# A nanobody against a Shewanella DUF3224 protein

The surface covered by this nanobody was a stretch of β-strands and neighbouring loops on a DUF3224 domain-containing protein from Shewanella. No experiment stands behind what follows: structures and binding outcomes alike were computed.

Target sequence: MSDNNIYKGRFQITSWDENTYATMPGGSKQTHAKITQQYDGAVTGDANVNYLMTYLSDDHALFVGFEVINITIGQLNGTLTLQHNGEYQNHIASSNFTVVVDSGTGDFKGSTGQGCFKTADNGQANYALSLSIATT

Starting nanobody: QVQLQESGGGLVQPGGSLRLSCAASGSTVSKYMFGWYRQPPGKQREWVATINRRDRTYYADSVKGRFAISRDNAKNTVYLQMNDLKPEDTAVYYCNAFRRRQYSWGQGTQVTVSS

Backbone model:
């Protein structure tokens, strides 16, 4: 735990394509959100995200899903898969996520970690990623 | 609530250019992140380009270097300049405004690239 490096920055959502697959009595719904996003700063890369969303109201949803990030840190390159557990409420999205064990590729093979994000601006979020990079 | 209307589509030969416009009403474009999406015949809608609130731009790999998204706050309009058009760019093009996890879509404009 204390051996992890912490990387902070922002990501920008670049696309959002969301489809309703179930409508509940009272107007709540469940959707699949297909998202792309880009990371800037000390962590850079492009990600594909798939969330299952359950909307309790227009301003309140819970979501779970997976993000696959093509990630660069310094000279290290590879991919990671992140498992998200999050909430959208009052225009703020936030998530706690973990690195899926054995999902890392390239320079991130064997990596573990966890992190979070929270909305910073429209279409942007601040993240913190605590990562143990096994190859370094 | 912002409302969006695309225009500027049409028939063009390969290598040609078109400029699509997305006119906004009911709100100002400066409040939103905007995107262009397209739906090729018989395929699912795919992302093309995005401009964020600070005018940073992002492009799908298939259009990088050929397409440019821009915003004109005075005209309350977002544009997609499409150069060096190819048959695979044939699609209905949609603009989209994103704010607070909610998306507003236009009705679409047809672009056909054919020799």

Numbering runs sequentially along each chain, not by an antibody scheme. Every swap was made in the binder, on the running best, which was initially the starting design.

## CDR3 and the target's Trp16

Carrying R101Y and Y103D, the first variant was predicted to bind far worse than the running best. Binder Arg101 had rested against target Trp16 and Tyr88, and binder Tyr103 against Trp16. The variant could not be placed reliably. A carboxylate is a poor substitute for ring packing, but either swap could have been responsible.

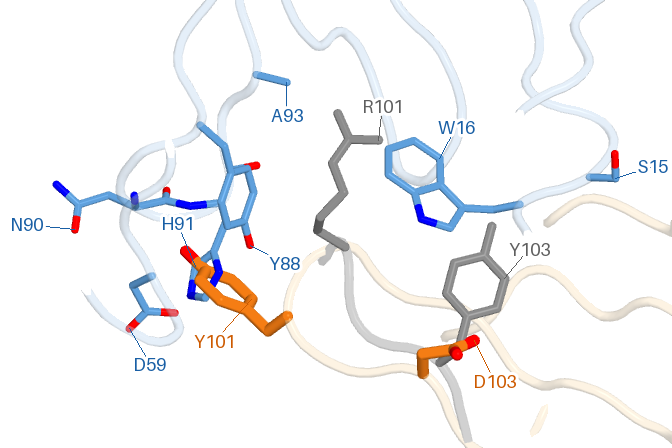
R101Y and Y103D overlaid on the earlier pose near target Trp16 and Tyr88, with old side chains gray, new ones orange and target residues blue. Dashes in these pictures mark polar contacts in a single prediction; some don't hold up in repeat predictions, and the text doesn't count them.

The predicted consequence of F98Q with Q102T was a loss of binding. Binder Phe98 had made a backbone hydrogen bond to target Asn122, whereas Gln98 only grazed Trp16. Thr102 gave up a faint contact with target Asp58. Binder Tyr103 gained a hydrogen bond to Trp16, but Arg100 lost its backbone bond to target Tyr88, suggesting that the loop had shifted.

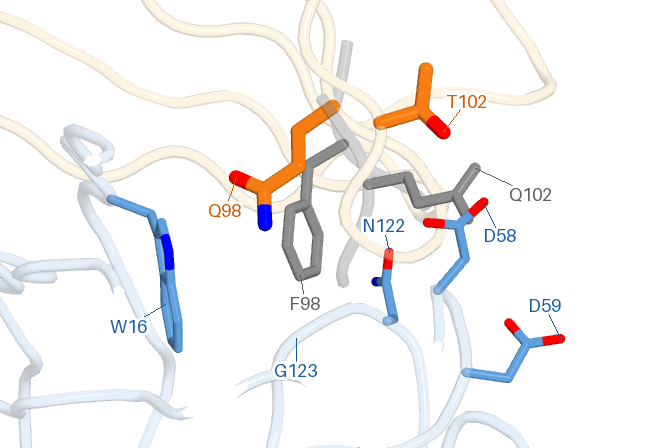
F98Q and Q102T near target Trp16, Asp58 and Asn122.

## CDR2 and the strand from Gln12 to Trp16

Within the binder, Y32F with T50D greatly decreased predicted affinity. Tyr32 had only brushed target Asn122, while Thr50 had lain against target Thr14 and hydrogen-bonded to its backbone. No dependable pose remained. Burying a charge against that strand was plausibly costly.

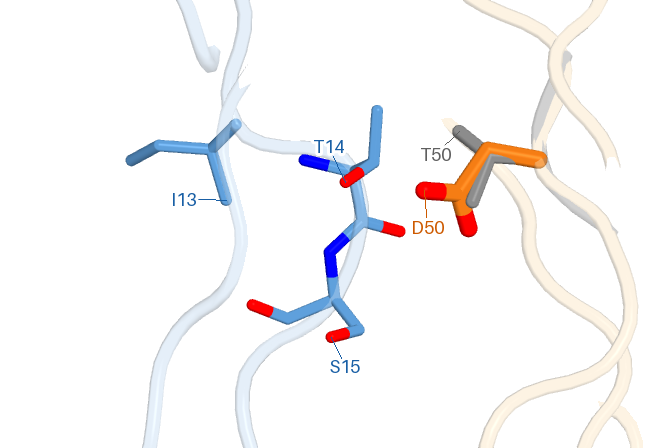
T50D overlaid on the earlier pose beside target Ile13, Thr14 and Ser15.

Against the target, N52K made for a much worse binder in the prediction. Binder Asn52 had hydrogen-bonded to target Gln12, and with lysine the binding position became uncertain. A long, charged chain probably could not reproduce the short amide's geometry.

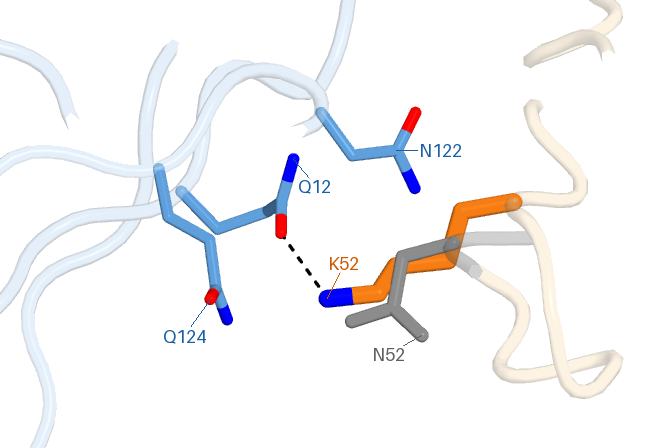
N52K near target Gln12, Asn122 and Gln124.

With N52G and Y103F, the binder was severely impaired in modelled binding. Glycine removed the amide that reached target Gln12, and phenylalanine removed the hydroxyl from a ring lying on target Trp16. No convincing complex formed. The lysine result cast suspicion on position 52, without clearing Phe103.

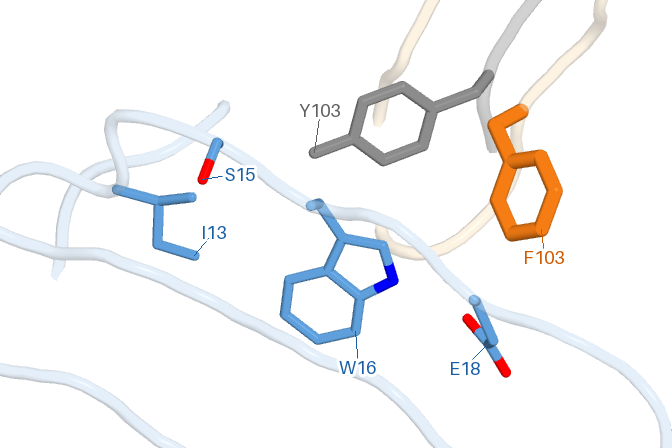
Y103F near target Ser15, Trp16 and Glu18.

Y58L brought a large predicted loss. Binder Tyr58 had spread across target Gln12, Thr14 and Gln38, and the leucine variant found no reliable placement. A broad, flat ring likely covered these polar side chains better than a branched aliphatic group could.

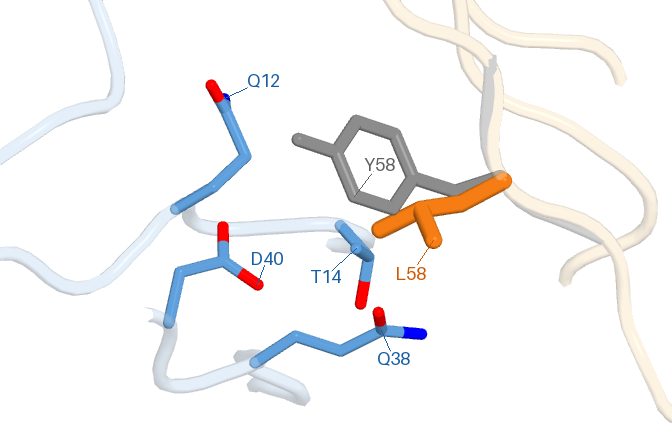
Y58L overlaid on the earlier pose beside target Gln12, Thr14 and Gln38.

Together, R54H and R101Q sharply lowered computed affinity. Binder Arg54 had sat near the like charge of target Arg10, so replacing it might have eased repulsion. Glutamine, however, offered less surface than Arg101 to target Trp16 and Tyr88. The pose was too uncertain to apportion the damage.

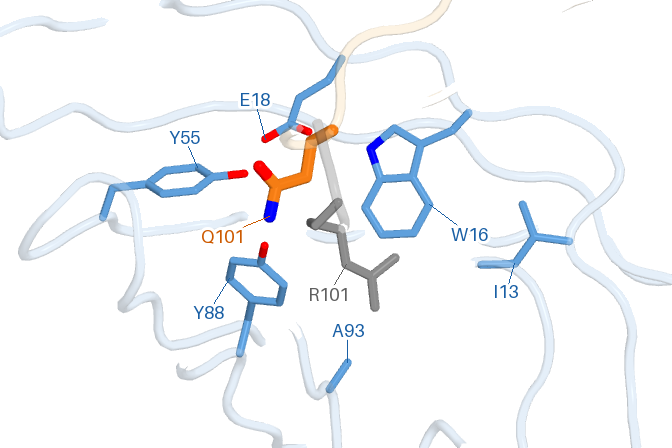
R101Q near target Trp16, Tyr55 and Tyr88.

## The target loops at His91 and Asn122

F98M with R100Y made for a better predicted binder, which became the running best. Binder Met98 kept the backbone bond to target Asn122 and added packing against Trp16, perhaps helped by its flexible chain. Tyr100 preserved arginine's backbone bonds to target Tyr88 and Asn122 and its contact with His91. Neither swap could be credited alone.

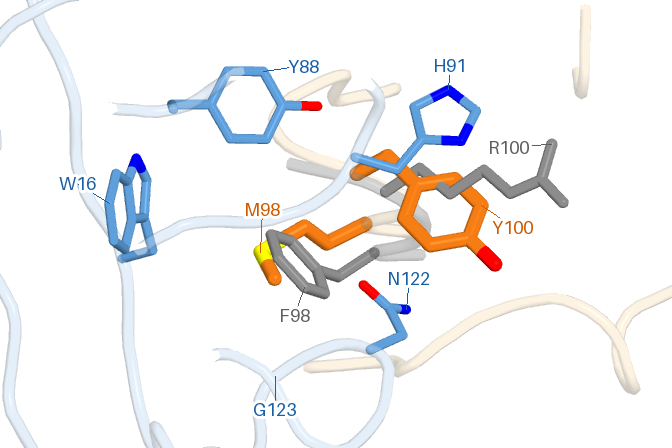
F98M and R100Y near target Trp16, Tyr88, His91 and Asn122.

Carrying Y100N, the binder was heavily impaired in predicted binding. Asn100 still touched target His91 and bonded to Tyr88, but its backbone bond to Asn122 was gone. Arginine and tyrosine had both supported that bond, so a large side chain may have helped hold the backbone in place.

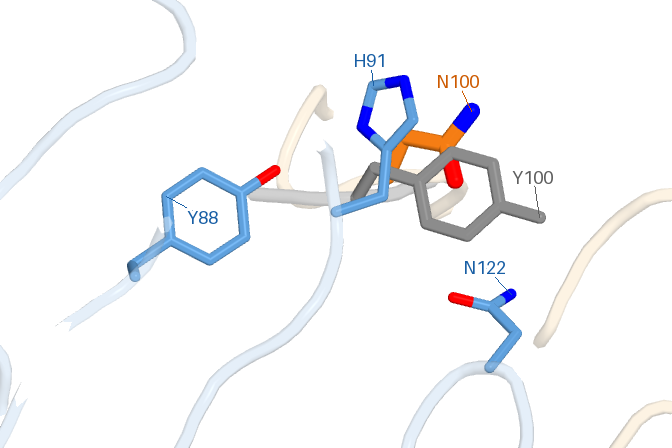
Y100N beside target Tyr88, His91 and Asn122.

Y32F alone made no appreciable difference to modelled binding and was not kept. The slight contact with target Asn122 vanished, while binder Asn52 and Arg53 picked up contacts with that residue. Binder Arg54 lost both a salt bridge to target Asp121 and its proximity to Arg10. This tolerance pointed to T50D as the earlier culprit, although the background had since changed.

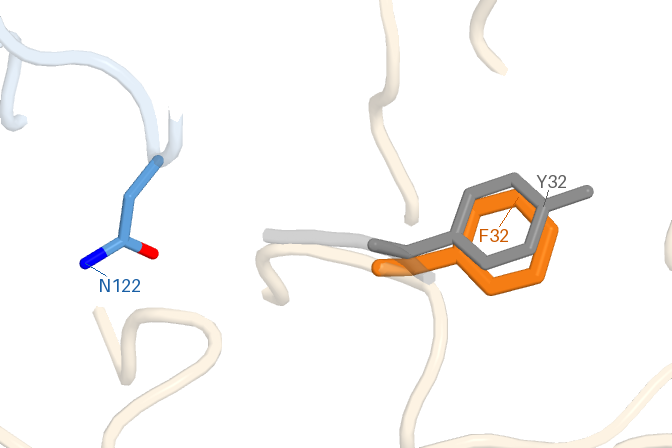
Y32F near target Asn122.

The K31S swap decreased predicted affinity. Lysine and serine alike only skimmed target Asn122, and binder Arg54 moved away from target Arg10, which should if anything have helped. The contacts did not explain this result.

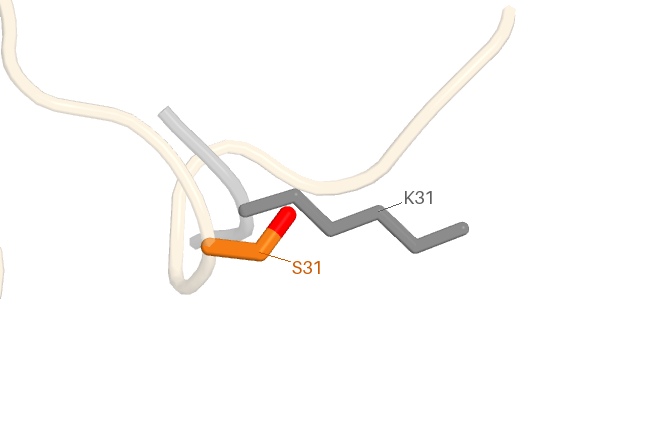
K31S, with no target residue close enough to be drawn.

R53I with Y103H made for a better binder in the computation, and both were carried forward. Binder Arg53 had formed a salt bridge with target Asp121 and touched Asn122; Ile53 simply leaned on Asp121. His103 kept tyrosine's contact with target Trp16 but not with Glu18, and binder Tyr100 lost its backbone bond to Tyr88. These losses left the gain unexplained, though the Arg53 salt bridge was evidently dispensable.

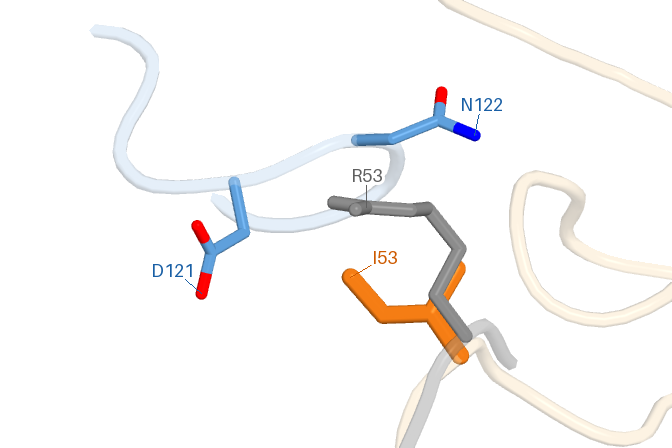
R53I beside target Asp121 and Asn122.

Bearing I53A and M98L, the binder was impaired in predicted binding. Ala53 no longer reached target Asp121, while Leu98 retained the backbone bond to Asn122. Lost packing at position 53 was the visible difference, but leucine's branched shape might also have contributed.

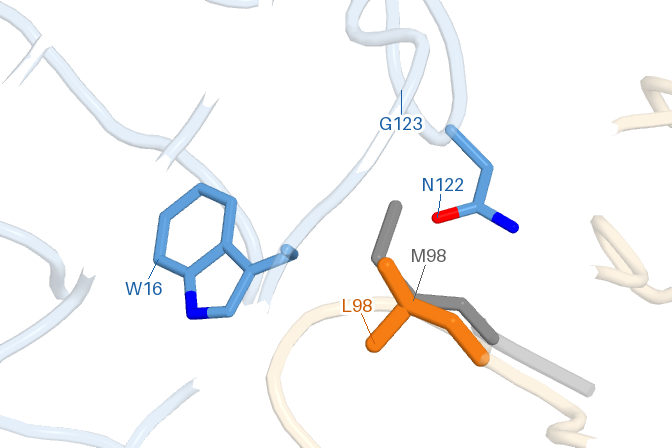
M98L near target Trp16, Asn122 and Gly123.

## The hydrophobic patch between Trp16 and Tyr88

R101W produced a predicted gain and entered the running best. Where Arg101 had touched target Trp16 and Tyr88, tryptophan also reached Met53, Phe63 and Ala93. Its large indole probably filled this hydrophobic patch more completely. Elsewhere, binder Tyr37 gained packing and His103 a hydrogen bond with target Trp16, and binder Lys31 gained a backbone bond to Asn122.

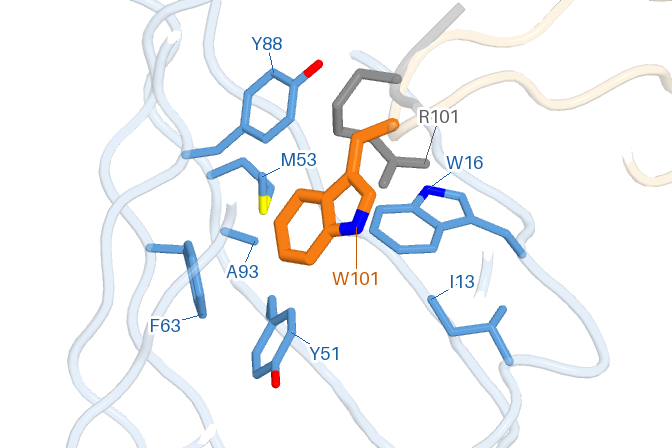
R101W among target Trp16, Met53, Phe63, Tyr88 and Ala93.

Y58T with W101M greatly reduced computed affinity. Threonine replaced the ring covering target Gln12, Thr14 and Gln38, and methionine replaced the indole in the hydrophobic patch. No trustworthy pose resulted. Both swaps removed broad packing surfaces, and their effects could not be separated.

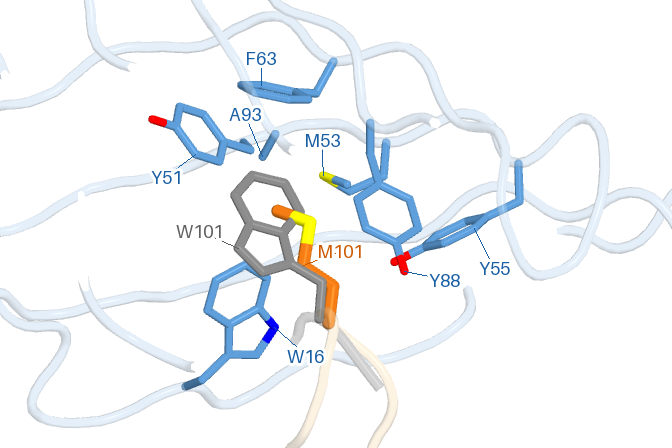
W101M near target Trp16, Met53, Phe63 and Tyr88.

## The interface as a whole

The best design overall carried R53I, F98M, R100Y, R101W and Y103H. It was predicted to bind far better than the start, with a confidently modelled interface.

Final nanobody: QVQLQESGGGLVQPGGSLRLSCAASGSTVSKYMFGWYRQPPGKQREWVATINIRDRTYYADSVKGRFAISRDNAKNTVYLQMNDLKPEDTAVYYCNAMRYWQHSWGQGTQVTVSS

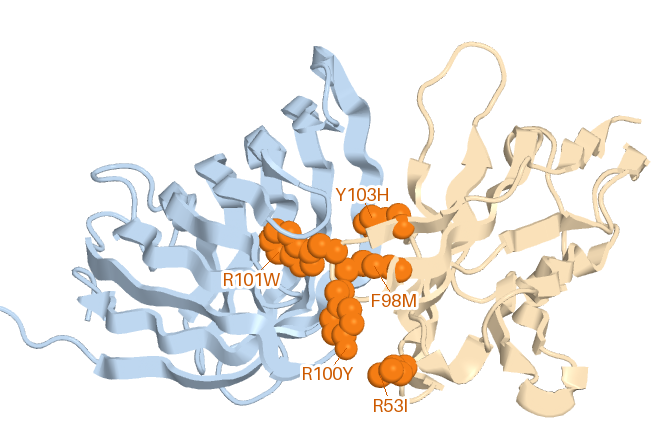
The final complex, with the target pale blue, the binder pale orange and side chains that differ from the start as orange spheres.

On the binder's CDR3, the predictions favored tryptophan at 101 for the target's hydrophobic patch and a large residue such as tyrosine at 100 against His91. Met98 and His103, both lying on target Trp16, were favored only as members of paired swaps. So was Ile53 in CDR2, which had no steady contact in the final model.

Along the target strand, the predictions favored a short amide at binder position 52, an aromatic ring at 58 and, less directly, a small neutral hydroxyl at 50. Binder Tyr37 and Trp47 hydrogen-bonded to the strand's backbone, though neither was varied. Binder Arg45, Arg54 and Arg56 paired with target Asp17, Asp121 and Asp40, but none was tested alone.

The single swaps to avoid, by prediction, were serine at binder position 31, lysine at 52, leucine at 58 and asparagine at 100. Paired swaps also cautioned against aspartate at 50 or 103, glutamine at 98, and tyrosine, glutamine or methionine at 101.